# Fitting a nanobody to a SnoaL-like domain

A lysine sits on a helix of our target, its positive charge set among glutamates and phenylalanines. That helix and the strands beside it offer a binder both charged partners and oily surface. The target is a SnoaL-like domain-containing protein from a Gammaproteobacteria bacterium, and the binder is a 114-residue nanobody.

Target sequence: MTETEQFEIASNWFKQLEQRDLDQLVSLYSDTRLSFHPTLWNEHIRNRVRARDYFVSFLAKRPQVLAFEGDFLSLGDQSFLYAGTMTLMLSSQIHNTQNRVTARFSFVWTKEDDSHWRILHHHNSVVPAT

Starting nanobody: QVQLVESGGGLVQVGGSLRLSCVVSGSISRYGIMGWYRQAPGKRREMVADITVTGNTDYAGSVKGRFTISRDNAKKTSYLQMNNVKPEDTGVYYCRLIDRRFYWGQGTQVTVSS

A model of the two together, with the target as the first chain:
């Protein structure tokens, strides 16, 4: 699998986030083998139902994807890691303002038995203050 | 800097055809994803079509079978062929590139008249 093909798969997460398409975004996550540590919740999410709840809350912040970059590591023919940094713009409804947030991410993508590529693992955390 | 310039918009009769082009200027990677979005007055911007470097396409249900996206990687250009257009296809059409960032064009107006 080429890095170009890996980028095409991994970029779908950023595309669906930017589009605020809840159903499409959640469908990228494995239904049966999910391990997800989201940025804004103190919970280890293990299924799509709970991931949907998280993204209902997160998409209400109207995220805009300003940038993302990272490294691809092949994990055999059917899996790869994508890890890096993303920068988002989030809206504050209380103050009617926008806040830039930089986060570190790790995704493990795997091709499941139905030939769809799914997120098996996702970790997202805010970068430390300097 | 990366810039996206759309062309080919204009007035088209119901059932007619129109071809939009988007040229990317500046330095981009070999795996940028190109797409087209549209926005009608008072509505949110919606996806129309995407195409990857390897030629995989995705379409909104409302345009599937009528619109075709293609790309010329050597020219850094994407095309949206709009066939059998309907009044609901009226709006501003935006070119978009995903290449470590999201890049947007300024938009081109498409107006479908009866």
């Amino acid at each position: 699998m080429t890095e170009t093909e890996q980028f095409e798969i991994a970029s779908n997460w950023f595309k669906q986030l930017e589009q605020r398409d809840l159903d499409q975004l959640v469908s990228l996550y494995s239904d049966t083998r999910l391990s997800f540590h989201p940025t804004l919740w103190n919970e280890h999410i293990r299924n799509r139902v709970r991931a949907r709840d998280y993204f209902v809350s997160f998409l209400a912040k109207r995220p805009q994807v300003l940038a993302f970059e990272g490294d691809f590591l092949s994990l055999g023919d059917q899996s790869f890691l994508y890890a890096g940094t993303m920068t988002l713009m989030l809206s504050s409804q209380i103050h009617n303002t926008q806040n830039r947030v930089t986060a570190r991410f790790s995704f493990v993508w795997t091709k499941e038995d139905d030939s769809h590529w799914r997120i098996l693992h996702h970790h997202n955390s805010v970068v430390p203050a300097t | 800097q990366v810039q996206l310039v759309e062309s080919g918009g204009g007035l088209v009769q119901v059932g007619g055809s129109l071809r939009l082009s988007c040229v990317v200027s500046g330095s981009i990677s070999r795996y940028g994803i190109m797409g087209w979005y549209r926005q009608a007055p008072g509505k949110r911007r919606e996806m129309v079509a995407d195409i990857t470097v390897t030629g995989n396409t995705d379409y909104a249900g409302s345009v599937k079978g009528r619109f075709t996206i293609s790309r010329d990687n050597a020219k850094k250009t994407s095309y949206l062929q709009m066939n059998n257009v309907k009044p609901e296809d009226t709006g501003v059409y935006y070119c978009r590139l995903i290449d470590r960032r999201f890049y947007w064009g300024q938009g081109t107006q498409v107006t479908v008249s009866s």

Every structure and every effect on binding here comes from computation, not experiment. Numbering runs sequentially along each chain rather than following an antibody scheme.

In the starting model, the nanobody's CDR1 loop rests on the target's Thr4 and Phe7, and CDR2 meets Glu8 and that lysine, Lys15. CDR3 reaches from the helix to the strand residues Val65, Ala67 and Phe68. A script chooses the mutations, all in the nanobody, and each variant is built from and compared with the best design so far.

## 1. Tyr31→Trp, Ile33→Phe and Phe102→Val

Problem: Does this variant hold the target more tightly?

Solution: Seemingly not; its predicted grip loosens sharply. In CDR1, Tyr31 lies against the target's Thr4 and Phe7, and Ile33 against Phe7. In CDR3, Phe102 nestles among the target's Phe14, Lys15, Glu18, Val65 and Phe68. Valine may underfill that space while the larger rings crowd the helix, but the variant has no reliable placement to confirm either idea.

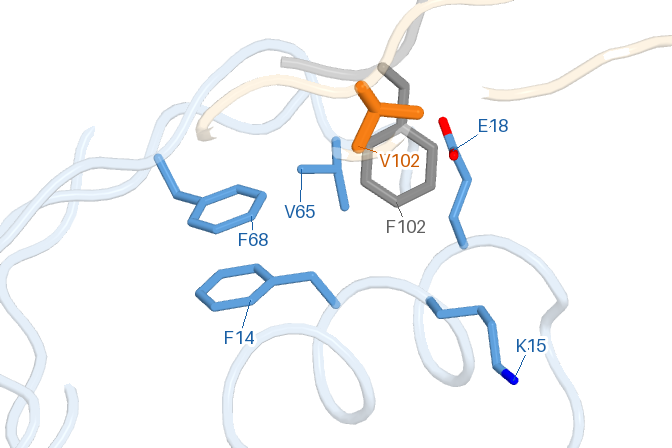
Phe102→Val beside the target's Phe14, Lys15, Glu18, Val65 and Phe68, with the old side chain gray, the new one orange and target residues blue. Only one of the repeated predictions is pictured each time, with dashes for its possible hydrogen bonds; the text counts only contacts that most of the models share.

## 2. Ile33→Thr and Arg96→Asn

Problem: Is this pair an upgrade for binding?

Solution: No, it is a predicted downgrade. Threonine puts a smaller, more polar side chain where Ile33 meets the target's Phe7, plausibly a poorer match for the ring. CDR3's Arg96 only grazes the target's Lys15. The new pose is uncertain, so neither mutation can be singled out.

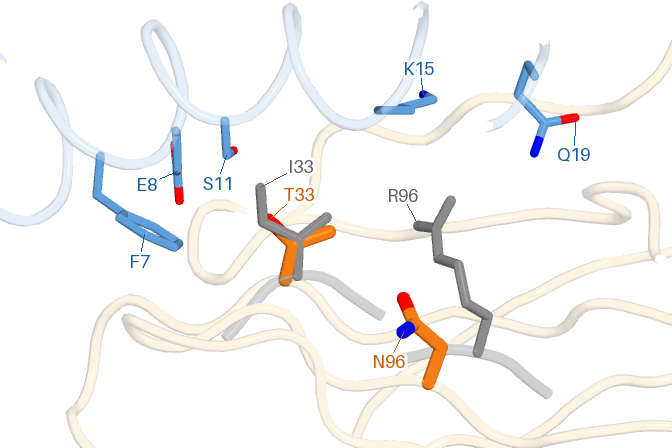
Ile33→Thr and Arg96→Asn with the target's Phe7, Glu8, Ser11, Lys15 and Gln19.

## 3. Thr54→Glu and Phe102→Tyr

Problem: If the binder carried these mutations, would binding get stronger?

Solution: No, it is expected to weaken. CDR2's Thr54 sits against the target's Glu8, hydrogen bonding through both backbone and side chain. A glutamate here would bring like charges together, while Tyr102 adds a hydroxyl to a largely oily contact. Either could hurt, though the model cannot place this variant with confidence.

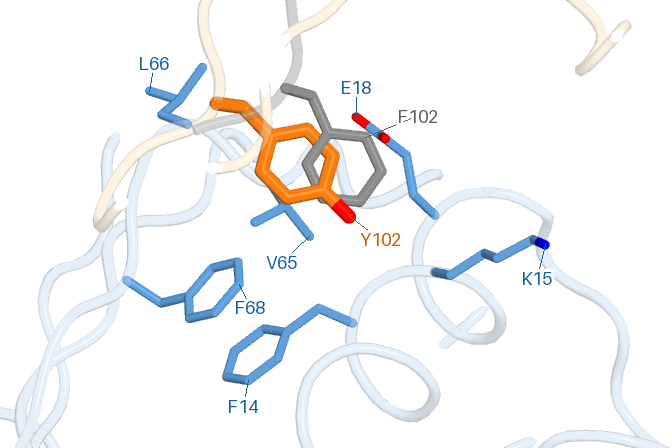
Phe102→Tyr among the target's Phe14, Lys15, Glu18, Val65 and Phe68.

## 4. Tyr31→Arg and Asp50→Pro

Problem: How does this pair affect recognition of the target?

Solution: Predicted recognition suffers badly. Arginine replaces the ring lying on the target's Thr4 and Phe7. Proline removes the acid with which CDR2's Asp50 forms a salt bridge to the target's Lys15, and may also distort the nanobody's strand. That makes proline a reasonable suspect, but no dependable pose emerges.

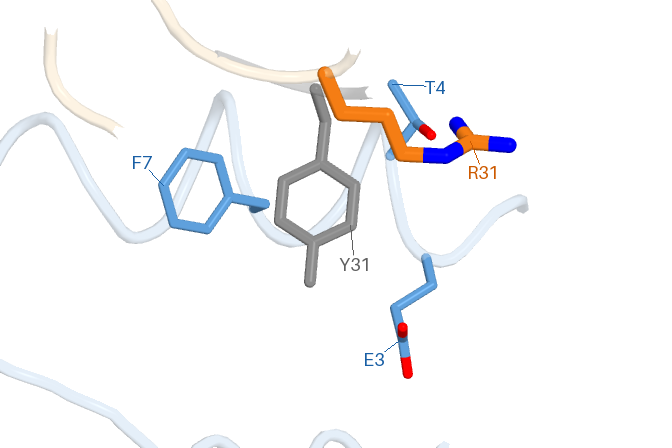
Tyr31→Arg near the target's Glu3, Thr4 and Phe7, with the variant laid onto the earlier design's pose.

## 5. Asp58→Glu and Phe102→Tyr

Problem: Do these mutations make the binder less effective?

Solution: Yes, less effective in the prediction. CDR2's Asp58 also forms a salt bridge with the target's Lys15, and glutamate keeps the charge but lengthens its reach. The binding arrangement is again unresolved. Tyr102 now appears in two weaker variants, which casts suspicion on its hydroxyl without isolating it.

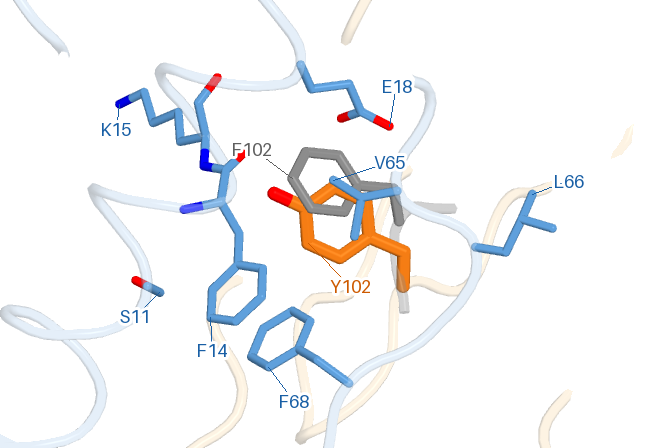
Phe102→Tyr with the target's Phe14, Lys15, Glu18, Val65, Leu66 and Phe68.

## 6. Thr54→Met and Asn56→Phe

Problem: Does this variant grip the target more firmly?

Solution: Seemingly not; the modelled grip is far looser. Methionine lacks the hydroxyl that Thr54 offers the target's Glu8, and phenylalanine replaces CDR2's Asn56, which just brushes the same glutamate. Oily groups probably make poor neighbours for that acid, although there is no trustworthy pose to inspect.

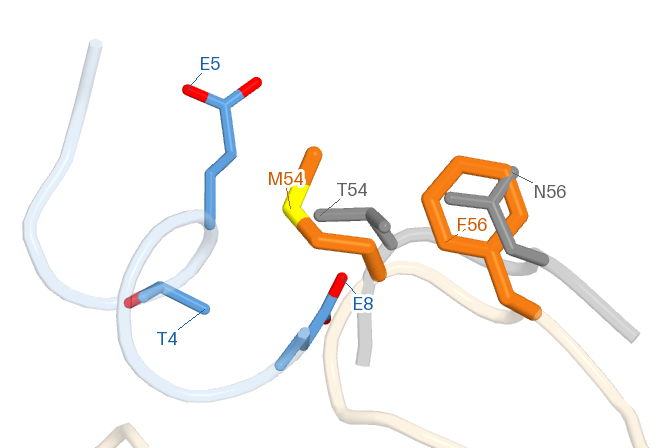
Thr54→Met and Asn56→Phe beside the target's Thr4, Glu5 and Glu8.

## 7. Tyr31→Arg, Val53→Ala and Arg100→Lys

Problem: Is this trio an upgrade on the best design so far?

Solution: Yes, it is a predicted upgrade, and all three mutations carry forward. In CDR3, Lys100 keeps arginine's backbone-to-backbone hydrogen bond with the target's Phe68 and adds a salt bridge to Glu69. Arg31 lies on the target's Thr4 and Phe7, as tyrosine does. CDR2's Ala53 gives up valine's contact with Thr4 but retains its backbone hydrogen bond to Glu8.

The new salt bridge is an appealing explanation, though the mutations arrive together. Arg31 is evidently tolerated, which points more firmly to Pro50 as the trouble in variant 4.

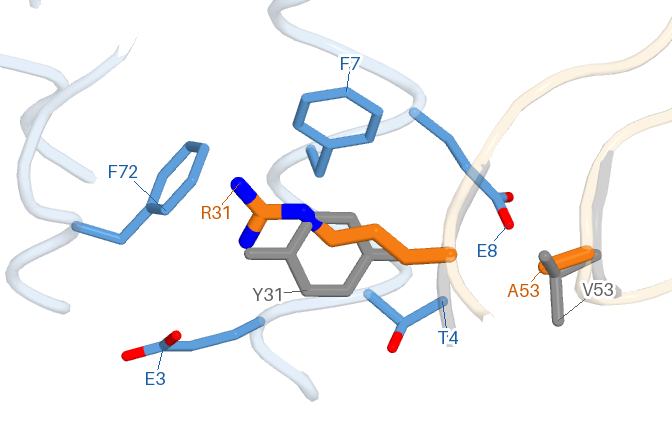
Tyr31→Arg and Val53→Ala with the target's Thr4, Phe7, Glu8 and Phe72.

## 8. Thr52→Asn and Asp58→Leu

Problem: Would these mutations strengthen binding?

Solution: No, it is predicted to weaken greatly. CDR2's Thr52 rests against the target's Glu8 and hydrogen bonds to it. Asparagine can donate such bonds too, but its shape may not fit. Leucine removes the charge of Asp58, which by now only skims the target's Lys15. Without a settled pose, the cause stays open.

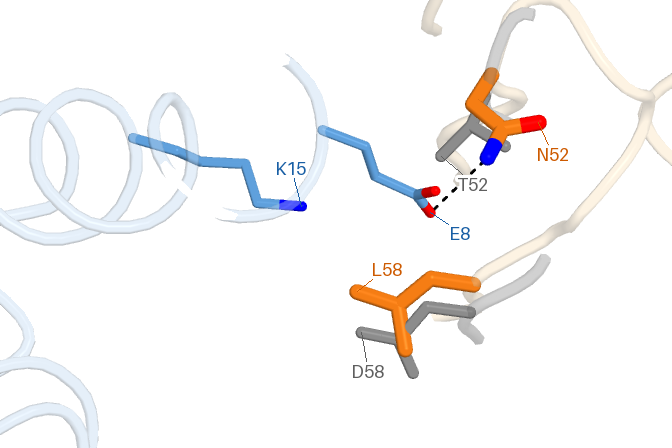
Thr52→Asn and Asp58→Leu near the target's Glu8 and Lys15.

## 9. Arg31→Met, Asp50→Glu and Lys100→Leu

Problem: What do these changes do to recognition?

Solution: Computed recognition falls steeply, with no convincing placement. Leucine cannot reproduce Lys100's salt bridge to the target's Glu69. Glutamate keeps Asp50's charge but may position it poorly for the target's Lys15, and methionine swaps in a neutral chain over Thr4 and Phe7. Disturbing both salt bridges could account for the drop.

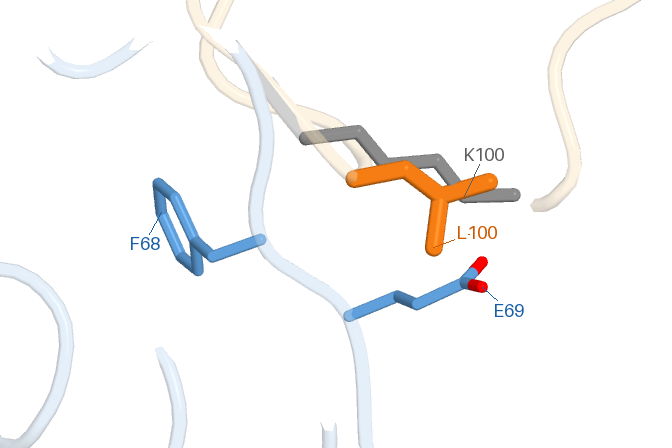
Lys100→Leu beside the target's Phe68 and Glu69.

## 10. Asn56→Lys and Ile98→Leu

Problem: Does this pair render the binder less effective?

Solution: No, it is predicted to be more effective, and both mutations stay. CDR3's Leu98 lies against the target's Phe68, as isoleucine does, and Lys56 remains at the fringe of Glu8. Meanwhile, Arg31 loses its contact with the target's Thr4, and Ala53 its backbone bond to Glu8. These contacts do not explain the gain, though leucine may fit the ring better or lysine may suit the acidic surroundings.

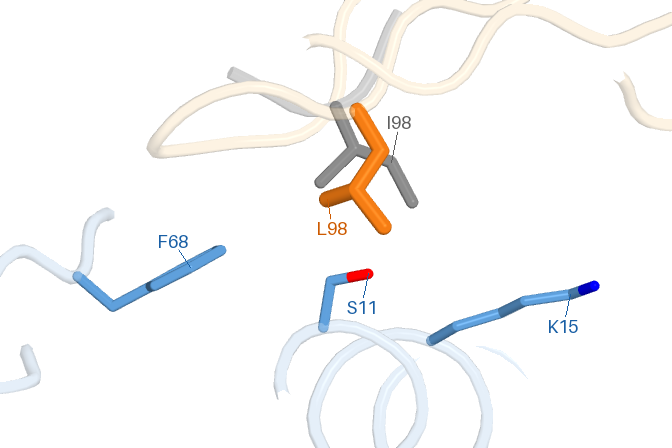
Ile98→Leu with the target's Ser11, Lys15 and Phe68.

## 11. Asp58→Arg, Arg101→Tyr and Phe102→Leu

Problem: Does this variant hold on more tightly?

Solution: Seemingly not; its predicted hold is much weaker. Leucine is oily but lacks the broad ring that Phe102 currently sets against the target's Phe14, Lys15, Glu18 and Val65. Arg58 could repel Lys15, while CDR3's Arg101 has only glancing contact with the target's Leu66, Ala67 and Phe68 to lose. The pose is too uncertain to separate these effects.

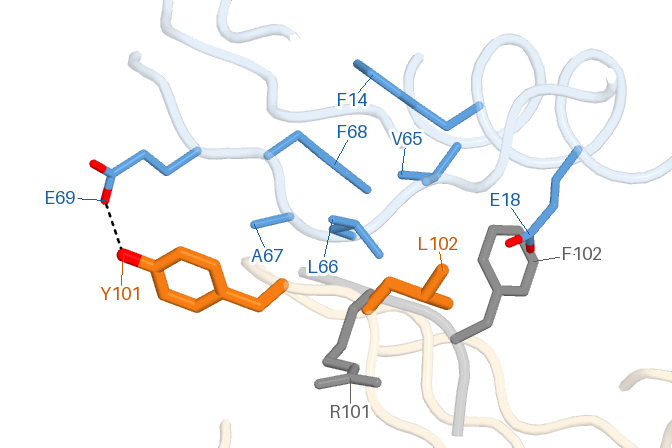
Phe102→Leu and Arg101→Tyr with the target's Phe14, Glu18 and Val65 through Glu69.

## 12. Gly32→Ser, Asp50→Tyr and Phe102→Tyr

Problem: Is this combination a step up for binding?

Solution: No, the model calls it a large step down and finds no firm pose. Tyr50 trades the acidic partner of the target's Lys15 for a bulky neutral ring, and Tyr102 again adds a hydroxyl between the target's helix and strand. CDR1's Gly32 has only slight contact with the target's Phe7, so the tyrosines seem the likelier causes.

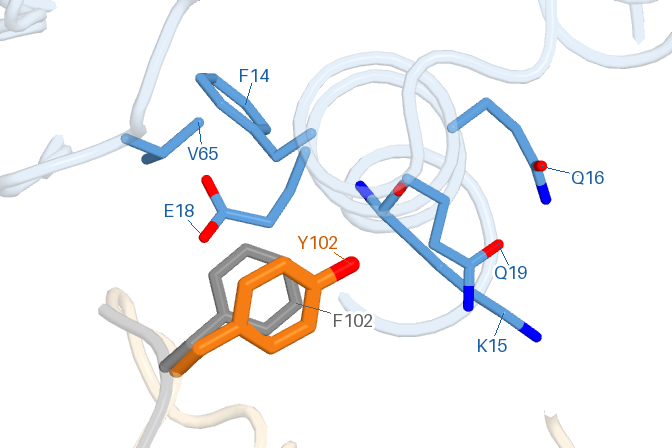
Phe102→Tyr near the target's Phe14, Lys15, Glu18 and Val65, with the variant laid onto the earlier design's pose.

## 13. Thr52→Leu and Lys100→Leu

Problem: With these leucines, would binding get stronger?

Solution: No, it is expected to become far weaker. Leu52 has no hydroxyl for the target's Glu8, and Leu100 no charge for Glu69. Each probably leaves an acid short of a partner, though the variant cannot be positioned reliably.

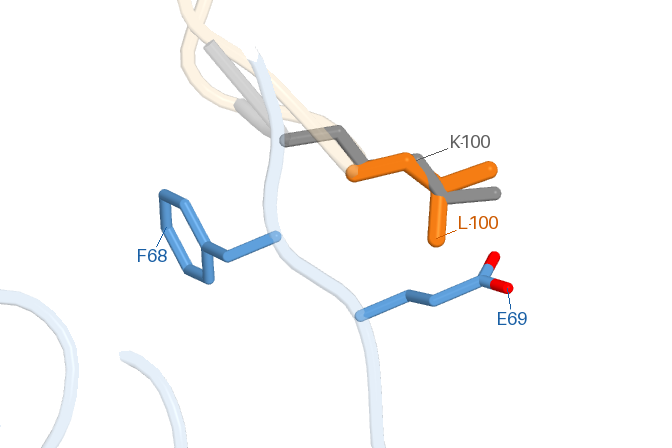
Lys100→Leu next to the target's Phe68 and Glu69.

## 14. Arg30→Ser and Gly32→Ala

Problem: How do these CDR1 mutations affect recognition?

Solution: Predicted recognition improves, and both are kept. Position 30 makes no consistent target contact before or after, and Ala32 loses glycine's faint touch on the target's Phe7. Between them, however, Arg31 regains its contact with the target's Thr4. The benefit may be indirect, perhaps because alanine, being less flexible than glycine, steadies the loop.

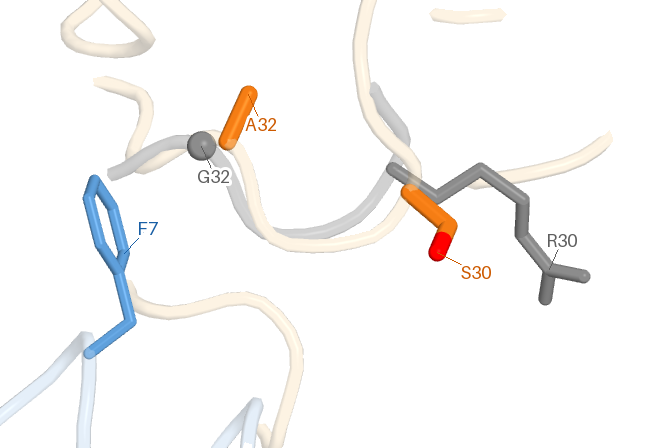
Gly32→Ala and Arg30→Ser near the target's Phe7.

## 15. Thr54→Arg, Asp58→Lys and Arg101→Thr

Problem: Do these mutations leave the binder less effective?

Solution: Yes, less effective by prediction. Arg54 lies against the target's Thr4 and Glu5 and forms salt bridges with Glu5 and Glu8, while Thr101 hydrogen bonds to the target's backbone at Val65 and Leu66. But Thr54's hydrogen bonds to Glu8 are gone, Lys58 has no lasting contact, and the nanobody's framework Tyr37 no longer packs against the target's Gln19. The new bonds apparently fail to repay the losses.

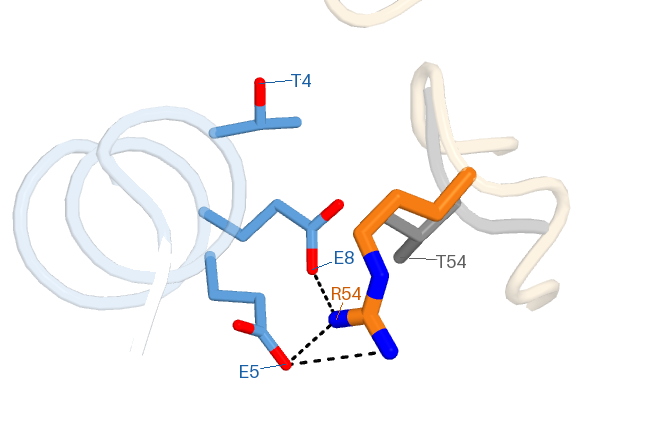
Thr54→Arg with the target's Thr4, Glu5 and Glu8.

## What this target wants

The best design overall is variant 14, carrying Arg30→Ser, Tyr31→Arg, Gly32→Ala, Val53→Ala, Asn56→Lys, Ile98→Leu and Arg100→Lys. It is predicted to bind far better than the starting nanobody, with moderate confidence in the interface.

Final nanobody: QVQLVESGGGLVQVGGSLRLSCVVSGSISSRAIMGWYRQAPGKRREMVADITATGKTDYAGSVKGRFTISRDNAKKTSYLQMNNVKPEDTGVYYCRLLDKRFYWGQGTQVTVSS

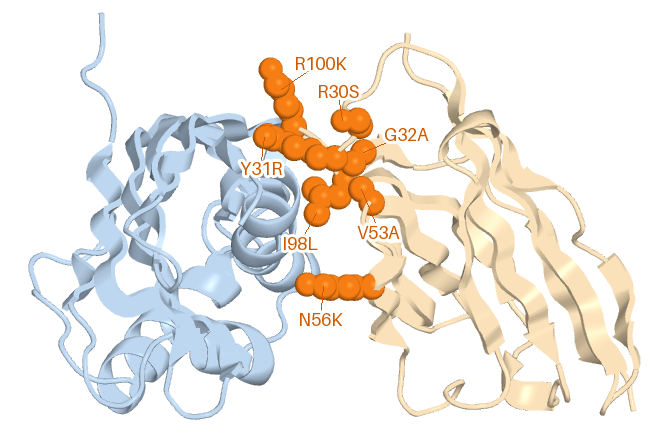
The whole final complex, with the target pale blue, the binder pale orange and side chains that differ from the start as orange spheres.

Every variant changes several residues, so individual preferences are inferences. For the target's charged residues, the predictions favor the binder's Thr52 and Thr54 as small hydrogen-bond donors to Glu8, Asp50 as a short acid for Lys15, and Lys100 as a positive partner for Glu69, with its backbone bonded to Phe68.

For packing, they favor the binder's Phe102 as a plain aromatic ring between the target's helix and strand, Leu98 against Phe68, and Ile33 and the long chain of Arg31 against Phe7. The framework's Tyr37 stays hydrogen bonded to the target's Gln19.

The predictions argue against oily or acidic replacements facing the target's Glu8, against losing the binder's charge at 50 or 100, and against shrinking Phe102 or giving it a hydroxyl. They leave more room at the edges, at binder positions 30, 32, 53 and 56, where the accepted changes leave the central contacts intact.